User: A binder for this Rieske domain-containing protein from Euteleosteomorpha has to fit a site that mixes charged side chains, aromatic rings, exposed backbone and a proline-rich loop. What chemistry suits such a surface?

Target: MEDRGEGEEPAAGLHFVGMKEDLIKAKRSFRTLEGRDILVLYHQEMFYALDFHCYHAGGPLQNGDIEEFDGKLCIVCPKHKYKISLAEGESIYRATNPYDPVPTTRWYSKGIKQRVHTVTETDGDVYVTLSHMSRFIESDYFQGEKGKAERERMEAEDSSKKSNTTS

Starting minibinder: MEIIRRVVEFYRREGLFDENELYELKDAVKRRMERGEKIPGLDLEELYRILIQILKYMGDESNRQYVNRNFRRLLRILERYLRQ

Folding the sequences together gives this model.
């Protein structure tokens, strides 16, 4: 089953994702739209939508802390603390060059790594329009067949490790 | 360990140690130590201790020299491992 065929309708489509009141109460909601897993967030009176699986290793973003770094509001992936800006899907990171004459830790960017989607509110109903797939963004990998298999393998490994001590 | 190659290659290309990759390396080392693994050419306990010190003090200007010494130790350990 090819995922590309299911995505041929994005130009047409507002996808209903819930009533505003419900989404505000939930704060974070999982949706699958055209076969794509997305996370819908409500934070500080703003809605955001982005790919559910972190671009780095496919881990779920649902429980990531939302914090500001370098003037950007980010969700922090629980697995390895990657910071992804909610507005653009930019991956930012702290880094040091220890050989600079005055080495300091600064914020840097890896560019857009997580696909974000457009949220539209009309009369108390909330819709998402999926981003155009005209270019590859790294979070796309974890929405396809290979990325799904990789996510499932990693999940099985984590579960196996947690259960080894009980038997 | 793939993460070791990624850390060194990023440093060679950008001159930078990415905090997120250091956390990933620390977690990978910790997992291997918990499983009792031994990796030829790589002292996991030493690597783990170095990573903890770097991550604890990395943003602290008053510990700059200490952090830089630990980064240099880290690079030597990782490059030696990759040359095997």

Model: Each mutant can be judged against the working design, the best one so far. All structures and binding effects here are predictions, and none is measured.

User: Binder E19 pairs backbones with target R94, packs against it and forms a salt bridge to it. Does binding rise after E19D?

Model: No, predicted binding stays flat. D19 keeps those interactions and adds a salt bridge to target K83, while binder N20 trades its hydrogen bonds to the target backbone for one to K83. The changes may cancel, and E19 stays.

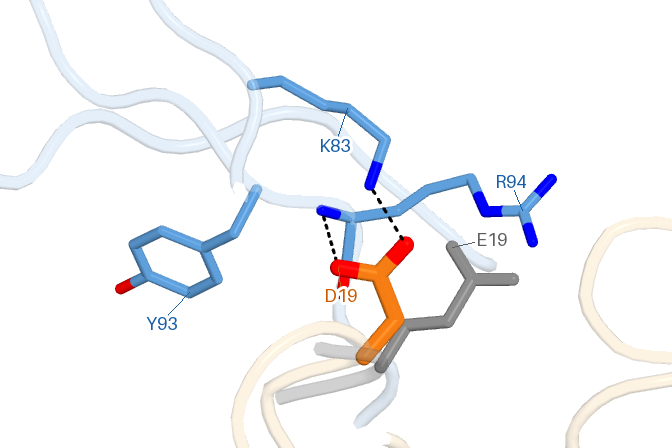
E19D beside target K83 and R94, with the old side chain gray, the new one orange and target residues blue. Each close-up shows one of several predicted models, with close polar atoms joined by dashes; the text goes by what most predictions agree on, which may be fewer bonds.

User: Binder N20 hydrogen-bonds to the backbone of target H80 and K81 and rests against Y82. Binder R64 and N68 touch target P103. What's the outcome of N20W+R64L+N68W?

Model: A large predicted reduction, so the edits are dropped. No reliable bound arrangement emerges. Tryptophan may be too bulky for N20's polar niche, but any of the edits could contribute.

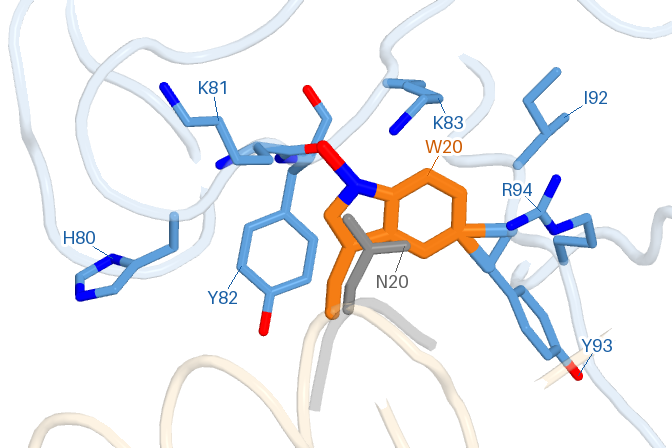
N20W among target H80, K81 and Y82.

User: Binder R6 grazes target H56, while F10 and R72 lie against target Y93 and Y99, respectively. Is R6Y+F10W+R72Q expected to enhance or reduce affinity?

Model: It is expected to do neither, and is set aside. W10 touches target Y93 and K110, Q72 still meets Y99, and Y6 has no lasting contact. The larger ring at position 10 seems tolerated.

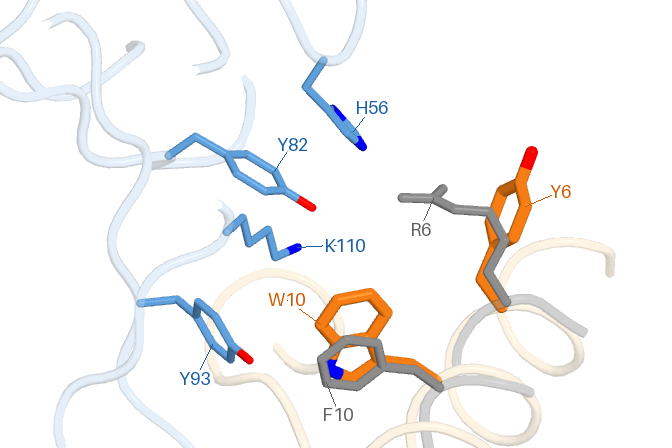
F10W and R6Y with target H56, Y93 and K110.

User: Binder E34 forms a salt bridge with target K161, and L75 brushes target Y99. Is N20S+E34Y+L75Y, which also removes N20's backbone-binding amide, harmful or helpful?

Model: Roughly neutral in the model, so the working design stands. S20 retains only the contact with target Y82, and neither new tyrosine engages steadily. Binder E24 gains a hydrogen bond to Y82, which may help offset the losses.

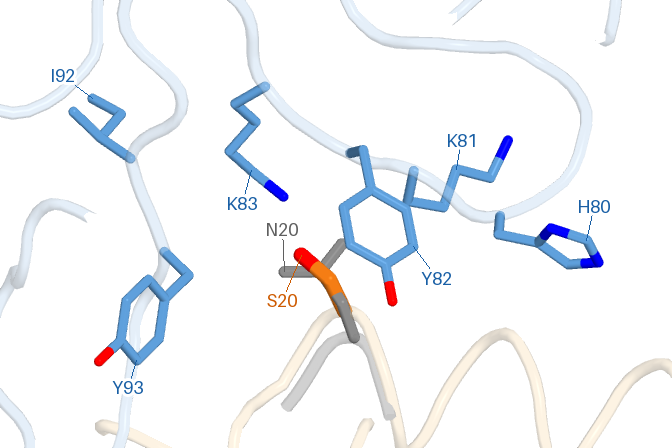
N20S near target H80, K81 and Y82.

User: Binder loop residue L16 nestles against target A95, N97 and Y108. Is L16W an improvement or a regression?

Model: A predicted regression, so L16 stays. The mutant cannot be placed on the target with confidence. The space that fits leucine probably cannot take an indole ring.

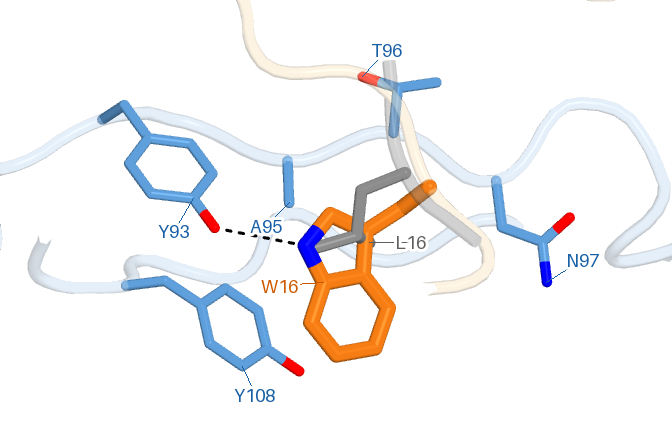
L16W with target A95, N97 and Y108.

User: Target K161 lies near the like-charged binder R31 and pairs with binder E34, while binder R72 touches target Y99. Does binding rise after R31A+E34M+R72E?

Model: No, it is predicted to stay flat, and nothing is kept. E72 still meets Y99, A31 has no stable partner, and M34 only skims target T165. Removing a repulsion together with an attraction may even out.

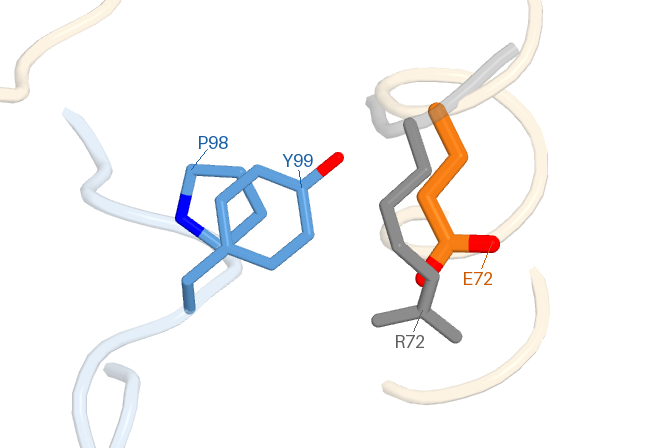
R72E beside target P98 and Y99.

User: M58, in a binder loop, contacts target A95. What's the binding outcome of M58F?

Model: A predicted improvement, and M58F joins the working design. F58 spreads across target R94, A95, T96 and T105, while binder L16 gains contact with target T96 and binder Y23 with target K81. A flat, rigid ring likely covers this strand and the adjoining loop better than flexible methionine.

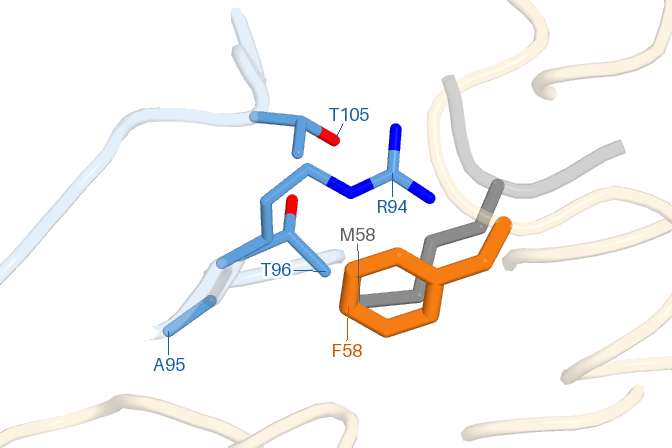
M58F with target R94, A95, T96 and T105.

User: Binder loop residue F17 pairs backbones with target T96 and leans on P98. Is F17V expected to be affinity-enhancing or affinity-reducing?

Model: Expected to be neither, so it is not adopted here. V17 preserves both interactions, suggesting that the ring is dispensable.

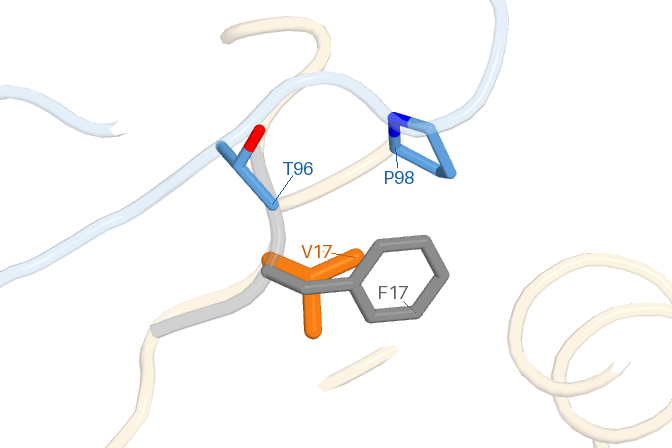
F17V next to target T96 and P98.

User: Y11, in the binder's first helix, sits against target Y99. Is Y11L harmful or helpful to the complex?

Model: Helpful, by prediction, and it is carried forward. L11 touches both target P98 and Y99, and binder N68 gains contact with target P103, although binder G15 loses its hydrogen bond to target N97. Leucine may let this loop settle differently, but the mixed changes give no clear explanation.

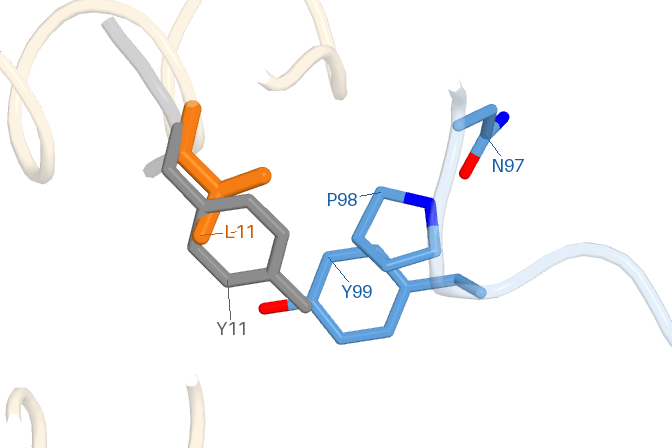
Y11L with target N97, P98 and Y99.

User: N68, in the binder's fourth helix, now rests on target P103. Is N68T an improvement or a regression?

Model: Neither; it is modelled on par and is not kept. T68 touches the same proline, so that contact apparently needs no amide.

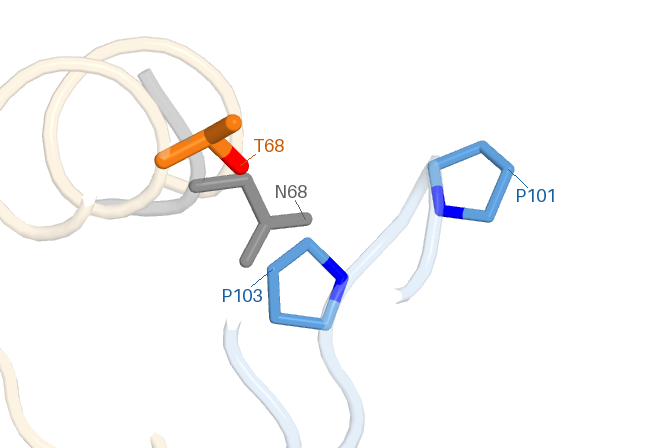
N68T near target P101 and P103.

User: Farther along that helix, L75 now lies against target P98 and Y99. Determine whether binding rises after L75K.

Model: No, predicted binding falls, so L75 stays. K75 keeps Y99 but loses P98. A charged, flexible chain is probably a poorer partner for these rings than leucine.

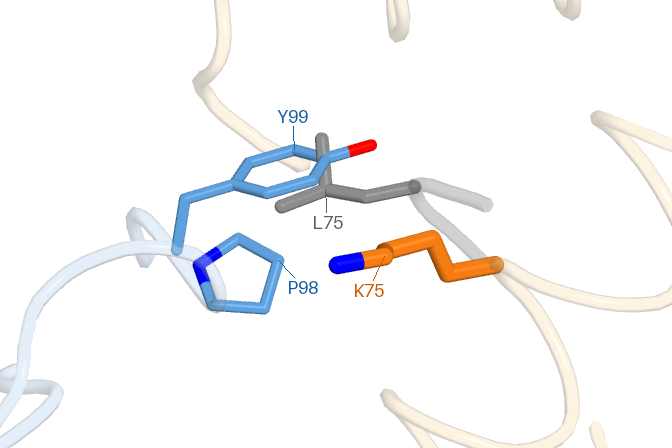
L75K beside target P98 and Y99.

User: Binder F17 and F71 both contact target T96 and P98, and binder N68 touches target P103. What's the outcome of F17V+N68A+F71Q?

Model: A computed improvement, and all three enter the working design. V17 keeps the backbone pairing, A68 meets both P98 and P103, and Q71 retains P98. Elsewhere, binder D27 gains a hydrogen bond to target H80, while binder L11 loses P98. Smaller side chains may let the proline-rich loop sit closer. No single edit earns the credit, and F17V alone is neutral in an earlier background.

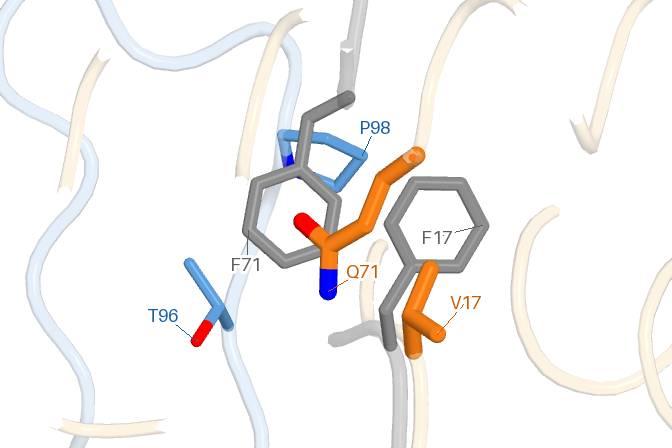
F17V and F71Q with target T96 and P98.

User: Binder F58 now covers target R94, A95 and T105, with a backbone hydrogen bond to R94. Is F58W expected to enhance or reduce affinity?

Model: Neither is expected, so F58 remains. W58 covers the same residues and hydrogen-bonds to T105 instead of R94. Phenylalanine seems to offer enough surface already.

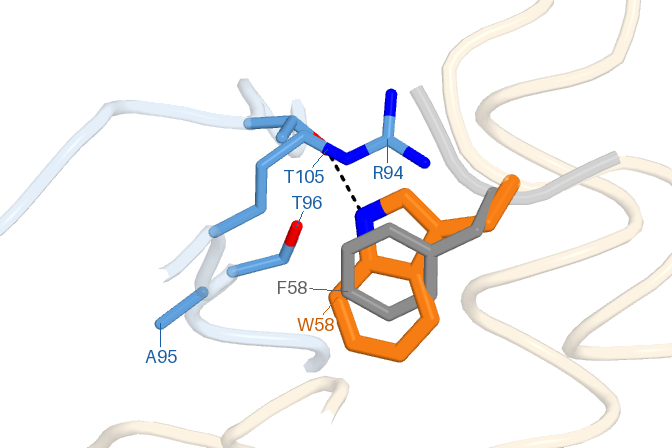
F58W against target R94, A95 and T105.

User: Binder L11 touches target Y99, and I39 has no regular partner. Binder Q65 hydrogen-bonds to the backbone of target P101 and contacts P103. Is L11Y+I39P+Q65R harmful or helpful?

Model: Roughly neutral as predicted, and it is not retained. Y11 meets Y99, which binder L75 no longer touches. P39 stays unengaged, and R65 only grazes P103. Tyrosine returns without evident cost, so leucine's earlier advantage may depend on its neighbors or be masked by the other edits.

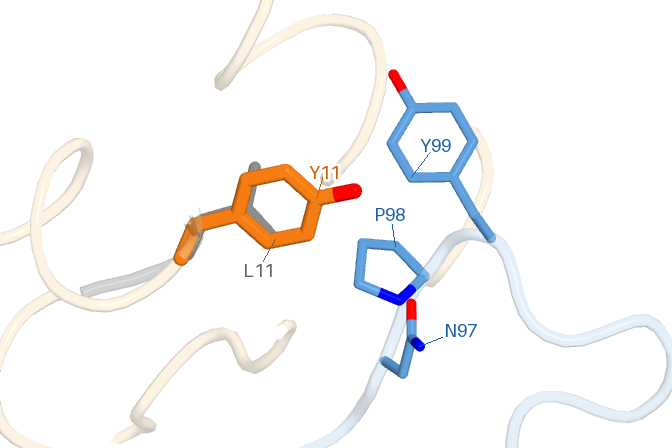
L11Y near target N97, P98 and Y99.

User: Binder V17 pairs with the backbone of target T96 and touches P98. Is V17Q an improvement or a regression?

Model: Neither; predicted binding is on par, and V17 stays. Q17 loses P98 but keeps the backbone hydrogen bond, which is likely this position's main contribution.

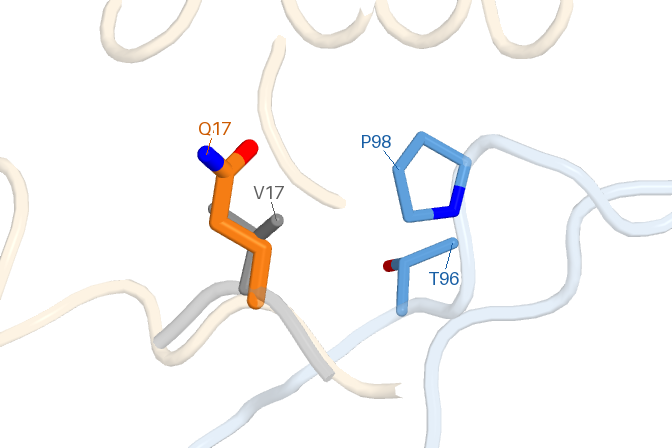
V17Q beside target T96 and P98.

User: Binder R6 brushes target H56, and R64 now only skims target V102, P103 and T104. Binder N20 still bonds to the backbone of target H80 and K81. Does binding rise after R6I+N20L+R64A?

Model: No, it falls sharply in the prediction, and the mutant is dropped. There is no dependable bound structure to inspect. N20L is a plausible cause, since leucine's side chain cannot hydrogen-bond and, unlike the tolerated serine, may crowd polar backbone groups. However, both sharp declines also involve an edit at R64.

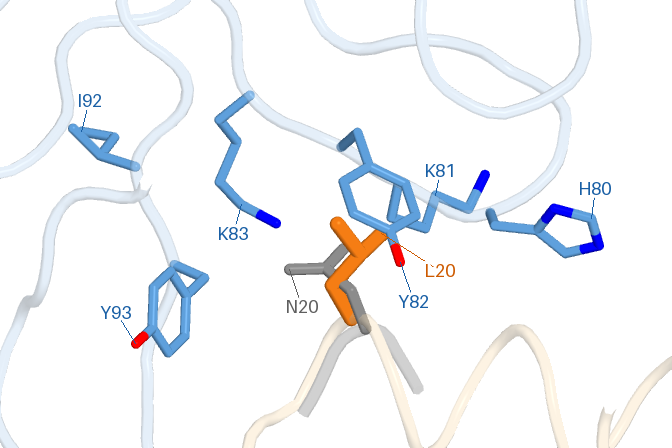
N20L, laid onto the earlier design's pose, with target H80, K81 and Y82.

User: Given binder R6's light contact with target H56, what's the outcome of R6S alone?

Model: No meaningful predicted shift, so R6 stays. S6 makes no persistent contact. Losing this arginine is therefore unlikely to explain the previous decline.

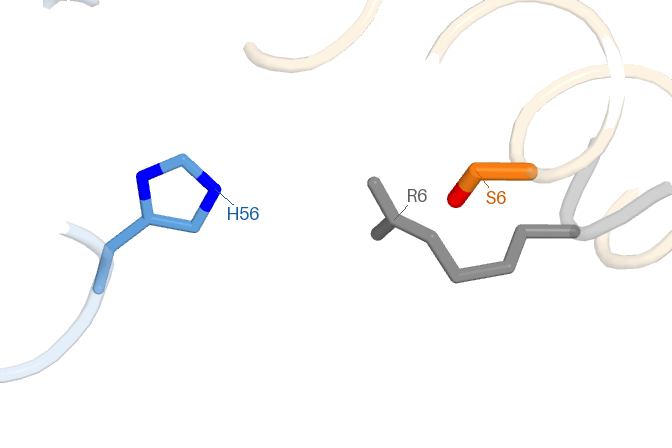
R6S near target H56.

User: Binder E19, in the second helix, still holds target R94 through backbone pairing, packing and a salt bridge. Is E19M expected to be affinity-enhancing or affinity-reducing?

Model: Expected to be reducing, so E19 is kept. M19 preserves the pairing and packing but loses the salt bridge, and binder F58 loses its hydrogen bond to R94 and its contact with target A95. Since aspartate is tolerated here, the negative charge probably matters.

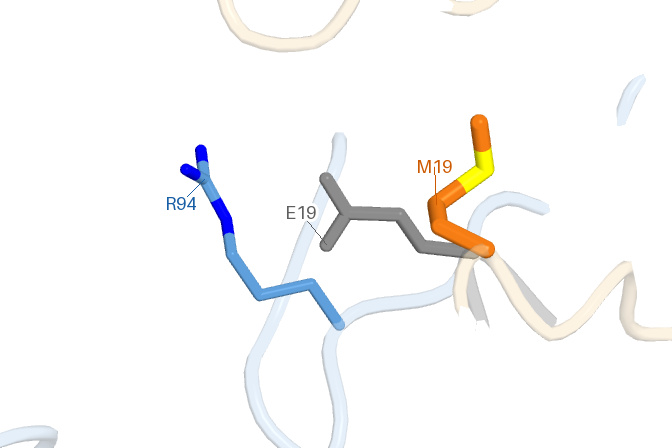
E19M beside target R94.

User: Which design comes out best overall?

Model: The one carrying Y11L+F17V+M58F+N68A+F71Q. It is predicted to bind far better than the start, with a confidently modelled interface.

Its sequence: MEIIRRVVEFLRREGLVDENELYELKDAVKRRMERGEKIPGLDLEELYRILIQILKYFGDESNRQYVARNQRRLLRILERYLRQ

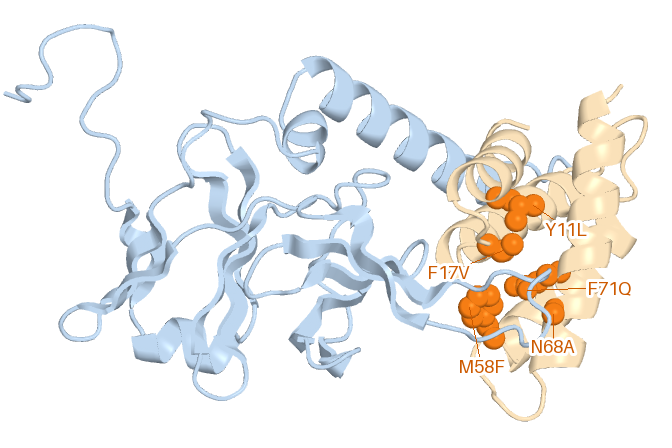
The whole final complex, with the target pale blue, the binder pale orange and side chains that differ from the start as orange spheres.

User: What does this target want from a binder?

Model: The predictions favor an interface built around binder positions 16 to 20. Leucine at 16 fits against target A95 and Y108, and the backbones of 17 and 19 pair with target T96 and R94. Acidic side chains at 18 and 19 meet target K110 and R94, and a small polar residue at 20 sits by target Y82.

They also favor an aromatic ring at binder 58, over target R94, A95 and T105. Along the target's proline-rich loop, they favor leucine at binder 75 and, less certainly, at 11, with V17, A68 and Q71 as a set. Binder positions 6, 31, 34 and 72 appear permissive.

They disfavor tryptophan at 16, losing the charge at 19, lysine at 75 and, probably, bulky hydrophobic side chains at 20.